Side-chain substitutions in a minibinder against a Mesorhizobium DUF4440 protein

The target was a DUF4440 domain-containing protein from Mesorhizobium: MRPVKSFAFAAVLLLSSALSAAAQSARGDIEAALMKFTDAFNSGNAAAVGQLYTEDAAVLPPDGKRVDGRKGVEEFWQGAIKGGMKNLTLKAVEVEESANLAYEVGAFTLDVPSKDGALSTLAGKYIVVWKKGDDGTWRLHRDIWNLGAAQ

The starting design was a minibinder of 63 residues: MYKIIDIEDGLKLRIYNFGDGTVIYAIQLNEKVKYFYSDYDELVEITEEEFEKLLKIYEEKNA

The predicted pose of the binder on its target:
Amino acid sequence: MRPVKSFAFAAVLLLSSALSAAAQSARGDIEAALMKFTDAFNSGNAAAVGQLYTEDAAVLPPDGKRVDGRKGVEEFWQGAIKGGMKNLTLKAVEVEESANLAYEVGAFTLDVPSKDGALSTLAGKYIVVWKKGDDGTWRLHRDIWNLGAAQ
Amino acid sequence: MYKIIDIEDGLKLRIYNFGDGTVIYAIQLNEKVKYFYSDYDELVEITEEEFEKLLKIYEEKNA
Repeated sequence: MRPVKSFAFAAVLLLSSALSAAAQSARGDIEAALMKFTDAFNSGNAAAVGQLYTEDAAVLPPDGKRVDGRKGVEEFWQGAIKGGMKNLTLKAVEVEESANLAYEVGAFTLDVPSKDGALSTLAGKYIVVWKKGDDGTWRLHRDIWNLGAAQ
Repeated sequence: MYKIIDIEDGLKLRIYNFGDGTVIYAIQLNEKVKYFYSDYDELVEITEEEFEKLLKIYEEKNA
């Protein structure tokens, strides 16, 4: 055996790096995407929010009205932002992945205007189906929230 | 009111909304299924047995 210490040491490091990357694949990427979502929403940038969804995405609000397509989703969130909703937080509770699909169960808070102009904080839960595109980016594909009858 | 959402090959979401703030879910990803319970206070994983018990209650009220 040719004692290439640098090669053997590099092989161990490469294996460790691969394990680290695998451990941080979908969950870490999804948590980073959630930060981008809150950053975009809280900056009032509905177009940036829409870009986090797949082209054929859908949002399924609690009232049962489905909104289809990235453009429709952008317009949906633009309406929420223009309506004064802000200070969105998102927290992933569970992520399960299989290949290029994942689901995330999570919790959110959102400040909404009340009738007197003061902000009230809503809290809720969501399920998001994520898809990993050919470019390696995880995007929201189906976004389902406020799953109780409290509307 | 319930929804069954076939999202992609290998991913299926079943949602049962009791109408009183209680919702139960079954999420299938390939061969693995997990079950969840939600109300205004919590969102927690539950067993299949617990899910089926709640589903029976839902079905009796919505028959």

The site lay mostly across the target's strands, where Tyr103, Val105, Ile127, Val129 and Ile144 formed a hydrophobic patch. Around it stood polar target residues, including Glu94, Glu96, Ser98, Lys125, Lys131 and Arg142. The binder met this surface with strands of its own.

All structures and outcomes here were computed, and none was checked by experiment. Each variant was made from, and compared with, the best design up to that point, which I will call the template.

F36P gave what was likely a poorer binder than the starting template. Phe36, in the binder's fourth strand, had rested against the target's Glu94 and Val105. Proline lacks both the aromatic ring and the backbone NH used in strand pairing. Either loss may have mattered, though the variant could not be placed reliably on the target.

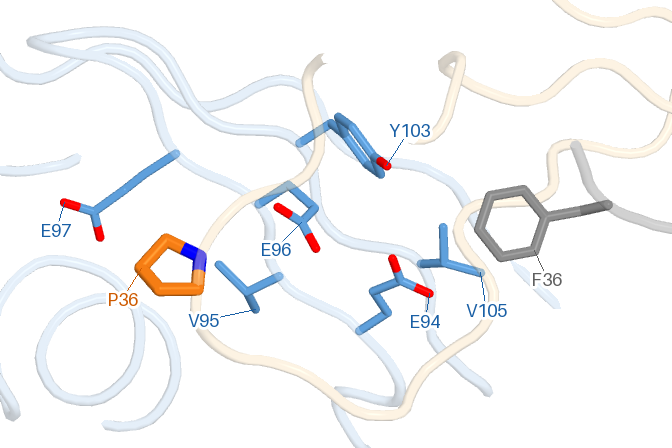
F36P laid onto the template's pose near target Glu94, Tyr103 and Val105, with the old side chain in gray, the new in orange and target residues in blue. Each close-up shows one of several predicted models, with close polar atoms joined by dashes; a bond that most other predictions lack is treated as absent in the text.

With N30L present, the binder's hold was predicted to stay about the same. This binder loop position traded a hydrogen bond to the target's Ser98 for packing against it, while binder Lys34 lost its salt bridge to target Glu96. Those polar contacts seemed replaceable, and the template stayed as it was.

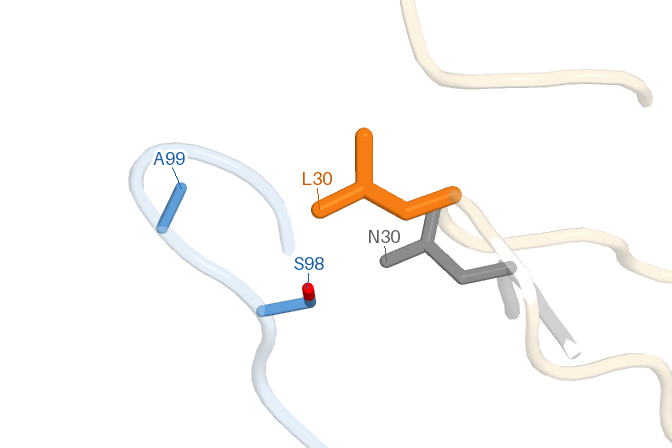
N30L beside target Ser98 and Ala99.

For D39W with L43H, predicted binding moved neither clearly up nor down. The backbone of binder Asp39 had hydrogen-bonded to target Lys125, and Leu43, in the binder's fifth strand, had leaned on target Val105 and Lys125. The variant's pose was uncertain, so the tie was weak evidence that these substitutions were tolerated. Neither was kept.

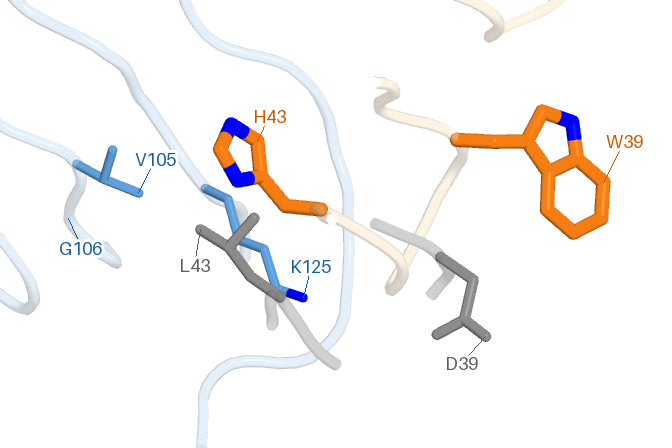
L43H and D39W with target Val105, Gly106 and Lys125.

For Y40E, the predicted outcome was a large gain of affinity. Tyr40, in a binder loop, had hydrogen-bonded to the backbone of target Ala150, whereas glutamate only grazed target Lys125, Gly148 and Ala149. The whole binder shifted, bringing its Tyr2 onto target Gly64 and its Leu13 onto target Arg142. Meanwhile its Ile27 and Leu29 stopped packing against target Tyr103 and Ser98, respectively, and its Glu8 approached the like-charged target Asp56. The benefit probably came from this reseating, perhaps helped by a negative charge near the target's lysine. This variant became the template.

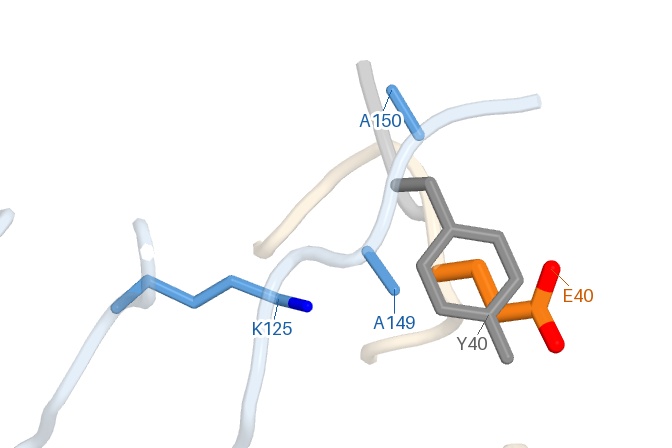
Y40E near target Lys125, Ala149 and Ala150.

Following I27V, the modelled complex was far less stable. Ile27, in the binder's third strand, had reached target Ile127, but the shorter valine met target Tyr103 instead. Binder Tyr2 also came away from target Gly64, and binder Lys32 lost its hydrogen bond to the backbone of target Glu97. Isoleucine's extra carbon apparently helped set the wider fit.

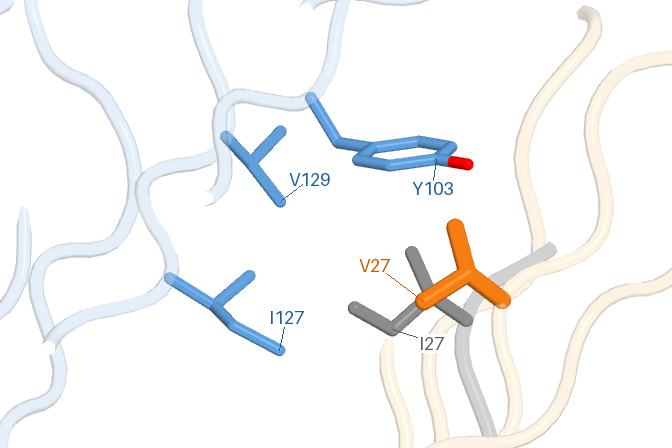
I27V among target Tyr103, Ile127 and Val129.

Put simply, D39Q was expected to leave the binder sticking much as before. The backbone hydrogen bond to target Lys125 disappeared, and glutamine found no lasting partner. Binder Asn17 gained a hydrogen bond to the backbone of target Pro62, binder Ile4 left target Leu60, and binder Tyr25 exchanged its hydrogen bond to target Asn146 for contact with Ile144. These changes may have cancelled, and the template stood.

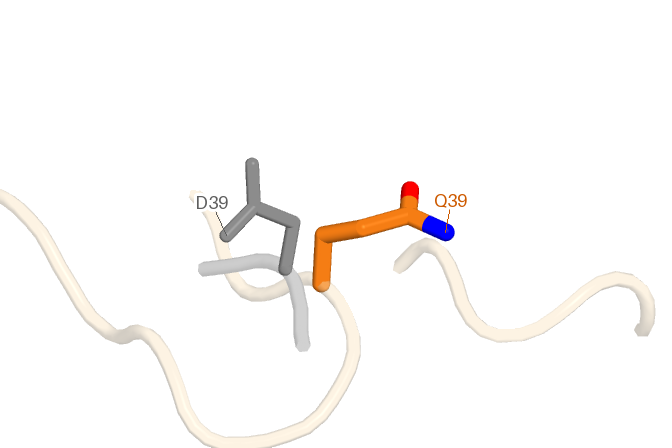
D39Q, with no target residue close enough to be drawn.

Y2V with K32E likely made a far poorer binder than the template. Binder Tyr2 had hydrogen-bonded to the backbone of target Pro62 and lain against Gly64. Binder Lys32 had formed a salt bridge with target Glu96 and a hydrogen bond to the backbone of Glu97. No dependable pose emerged. Losing the ring and placing an acid beside the target's acids were both plausible causes.

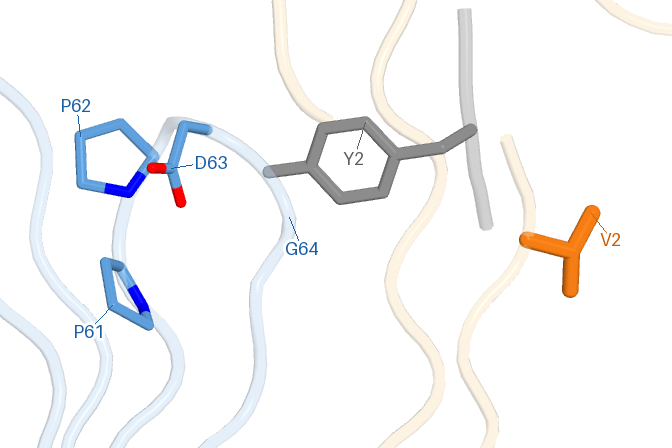
Y2V laid onto the template's pose beside target Pro61, Pro62, Asp63 and Gly64.

With I4L and L29I in place, the computed grip held roughly steady. Leu4, in the binder's first strand, touched target Leu60 as isoleucine had. Ile29, in its third strand, kept contact with target Leu101, Ala102 and Tyr103, but packed against Ser98 in place of a backbone hydrogen bond. That serine also gained contacts with binder Glu31 and Lys32 while losing a hydrogen bond to binder Asn30. The exchange seemed even, and the pair was not adopted.

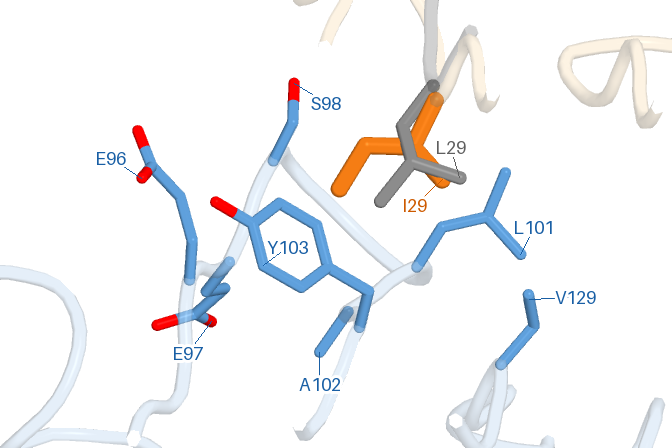
L29I with target Ser98, Leu101, Ala102 and Tyr103.

For L11F with I15H, predicted binding went down. In the binder's second strand, Phe11 kept contact with target Val129 and added Arg142, while His15 still met target Ile144. Binder Leu29 lost its backbone hydrogen bond to target Ser98. A bulky ring may have disturbed the fit, or polar histidine may have suited its hydrophobic partner poorly; the two could not be separated.

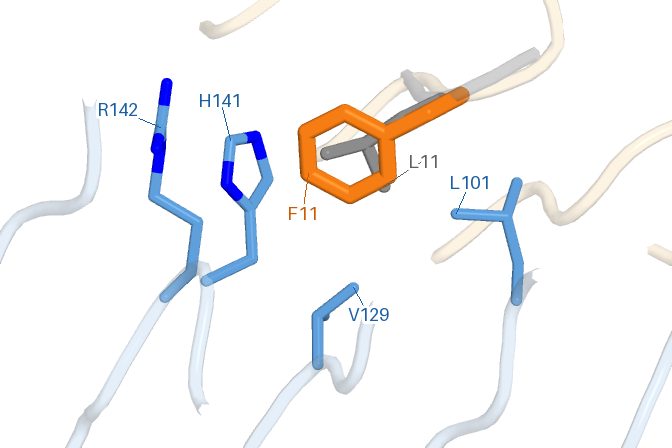
L11F near target Leu101, Val129, His141 and Arg142.

The prediction for L13W was a loss of affinity. Tryptophan, in the binder's second strand, kept leucine's contacts with target Arg142 and Ile144 and also reached Leu60, while binder Tyr25 gained contact with target Ile144. These added contacts did not explain the loss, although the large ring may have been awkward to accommodate.

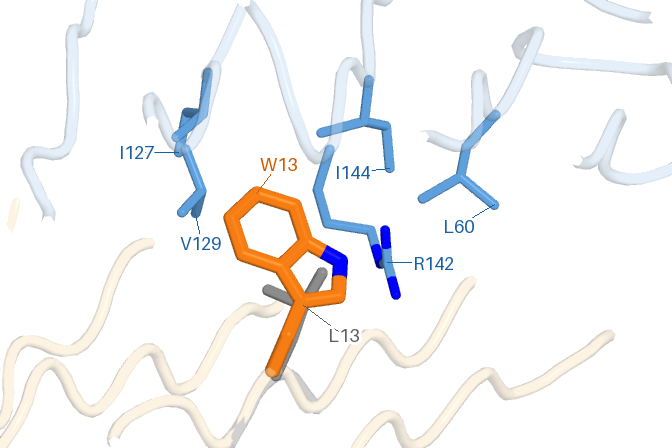
L13W among target Leu60, Arg142 and Ile144.

After G10Y and L29A, the complex was predicted to be much less stable. Gly10, in a binder loop, had only brushed target Leu101, while binder Leu29 had nestled against target Leu101, Ala102 and Tyr103. The variant's placement was unreliable. Alanine may have left a gap, or tyrosine may have strained a loop that needed glycine's flexibility.

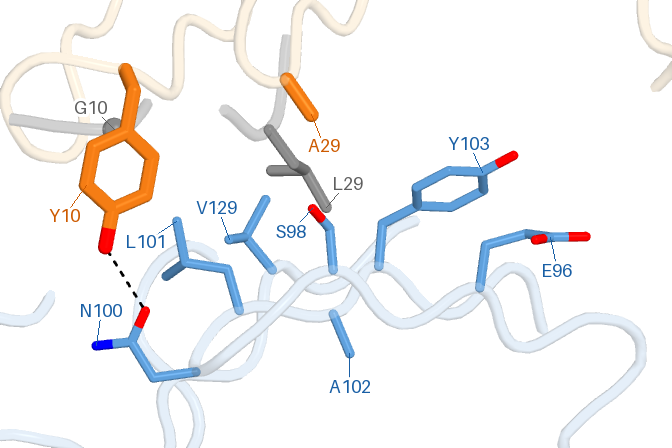
L29A and G10Y with target Ser98, Leu101, Ala102 and Tyr103.

I4V with L29I was expected to make the binder stick more tightly. Binder Val4 retained contact with target Leu60, and binder Ile29, giving up leucine's backbone hydrogen bond, lay against target Glu97, Ser98, Leu101, Ala102 and Tyr103. Target Ser98 again swapped a hydrogen bond with binder Asn30 for one with Glu31, and gained contact with binder Lys32. This variant differed from the earlier I4L and L29I pair only at position 4, so valine appeared to fit better than leucine there, at least alongside Ile29. Both substitutions joined Y40E in the template.

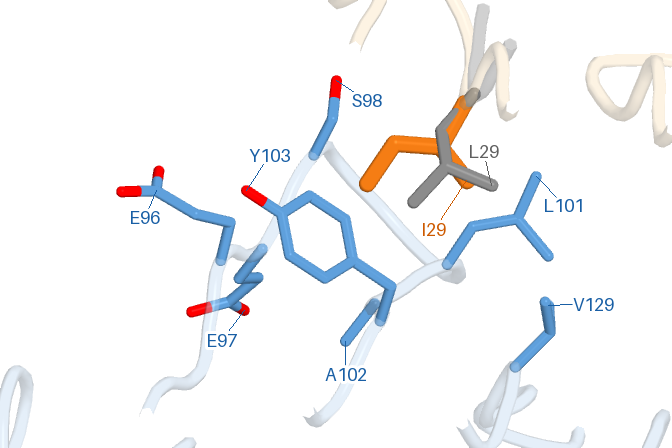
L29I with target Glu97, Ser98, Leu101, Ala102 and Tyr103.

V4A likely gave a far poorer binder than this new template. Alanine scarcely reached target Leu60 and Arg66. Binder Tyr2 lost its hydrogen bond to target Pro62 and its contact with Gly64, and binder Tyr25 lost its bond to target Asn146, although binder Asn30 regained one to target Ser98. Position 4 seemed to need enough bulk to seat this edge of the binder.

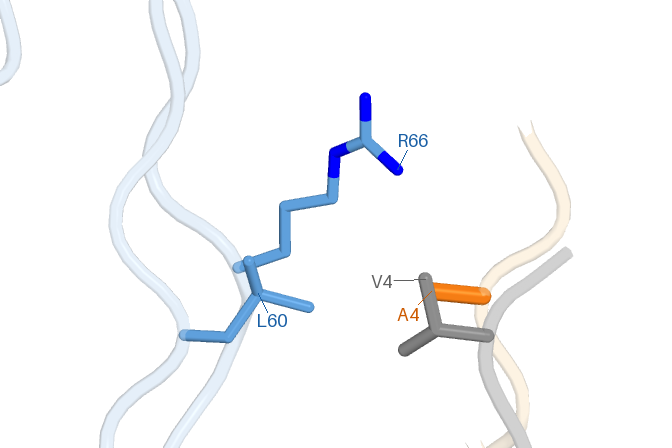
V4A beside target Leu60 and Arg66.

Given K32R, the predicted hold was essentially unchanged. Arginine, in the binder's fourth strand, reproduced lysine's contacts with the target: the salt bridge to Glu96, the hydrogen bond to the Glu97 backbone and the packing against Ser98. Either long, positive side chain appeared to serve, and lysine stayed.

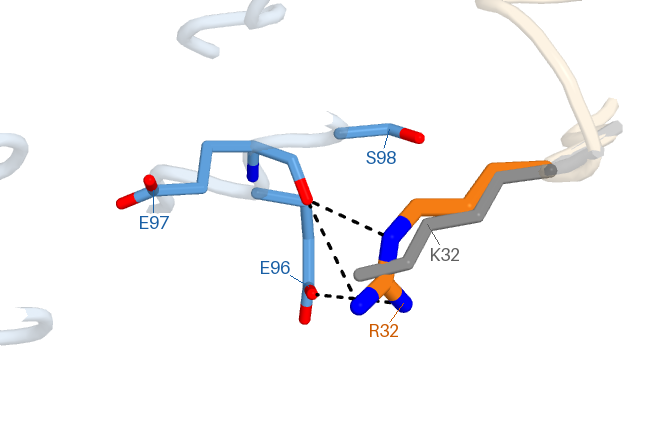
K32R with target Glu96, Glu97 and Ser98.

With D6E and N30E, the direction of predicted binding was downward. Glu6, in the binder's first strand, preserved the salt bridges to target Arg66 and Arg142. Binder Glu30 rested against target Ser98 and Ala99 without asparagine's hydrogen bond to the Ser98 backbone, and binder Glu31 also lost its bond to that serine. The altered loop was a possible cause, but N30L had been tolerated earlier, and D6E could not be excluded.

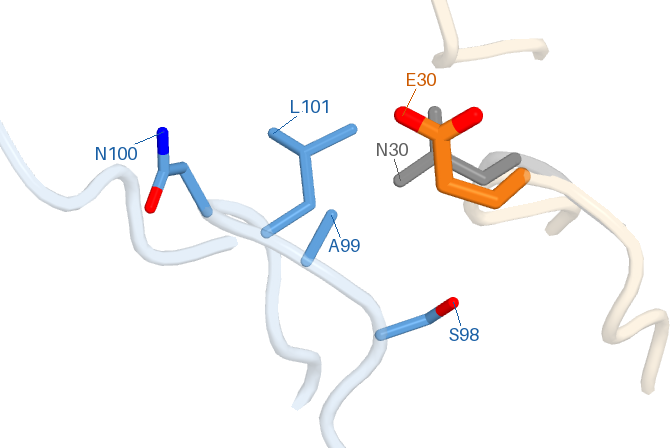
N30E near target Ser98, Ala99, Asn100 and Leu101.

For I29L with S38Q, the computed outcome was a large loss of affinity. Binder Leu29 kept target Leu101, Ala102 and Tyr103 but withdrew from Glu97 and Ser98. Gln38, in the binder's fourth strand, pressed on target Lys125, which serine had hardly reached. Binder Tyr25 and Glu31 lost their hydrogen bonds to target Asn146 and Ser98, respectively, while binder Asn30 gained one to that serine. Since leucine had served in earlier templates, crowding by glutamine may have contributed, though neither substitution was tested alone.

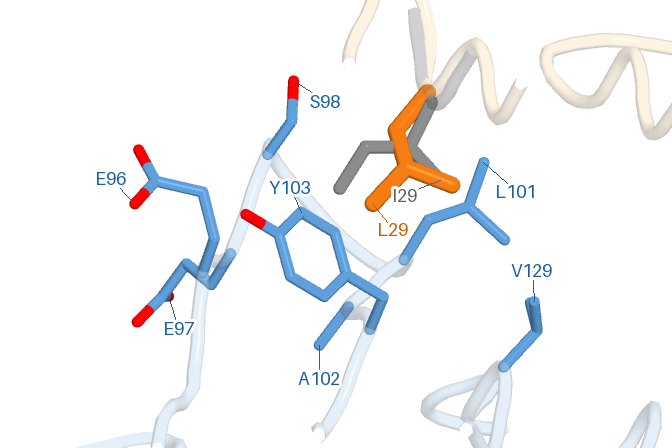
I29L with target Glu97, Ser98, Leu101, Ala102 and Tyr103.

Following G10V and D41N, the modelled complex was far less stable. Binder Gly10 had skimmed target Leu101, and Asp41, in another binder loop, had shared a backbone-to-backbone hydrogen bond with target Gln151. No trustworthy pose was available to explain the loss. Both variants that replaced Gly10 fared badly, suggesting a need for glycine, but each carried a second substitution.

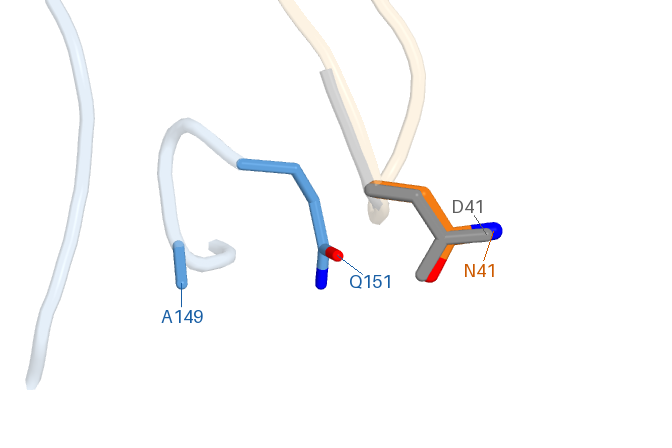
D41N laid onto the template's pose near target Ala149 and Gln151.

The best design overall carried I4V, L29I and Y40E, and was predicted to bind far better than the start, with a confidently modelled interface: MYKVIDIEDGLKLRIYNFGDGTVIYAIQINEKVKYFYSDEDELVEITEEEFEKLLKIYEEKNA

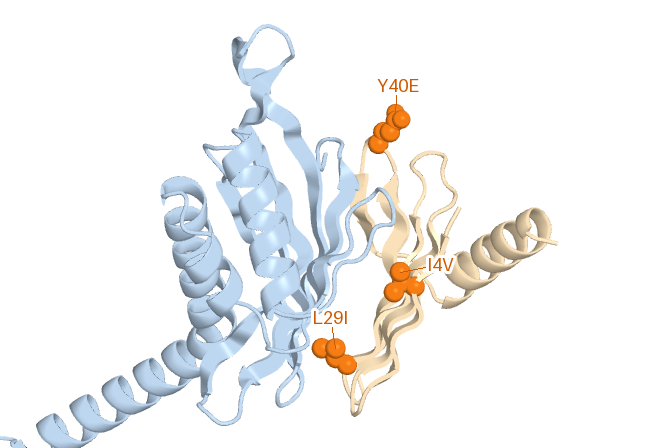
The final complex, with the target in pale blue, the binder in pale orange and the side chains that differ from the start as orange spheres.

So what did this target want? The predictions favored a hydrophobic binder face, with Leu11, Leu13, Ile15, Tyr25, Ile27, Phe36 and Leu43 covering the target's central patch. Size mattered in both directions: isoleucine beat valine at binder position 27, and leucine beat tryptophan at 13. At the edges, they favored binder Val4 against target Leu60 together with binder Ile29 beside target Ser98 and Tyr103. The largest single gain came from glutamate in place of tyrosine at binder position 40, despite little direct contact.

Around that face, the favored design set its Tyr2 against the target's Pro61 to Gly64 loop, its acidic Asp6 and Glu8 opposite target Arg66, Lys131 and Arg142, and its Asn30 and Glu31 on target Ser98. Lysine or arginine at binder position 32 suited target Glu96. The predictions argued against shrinking binder position 4 to alanine or putting proline at 36 and, less surely because those substitutions came in pairs, against replacing Gly10, trimming positions 2 or 29, or reversing the charge at 32.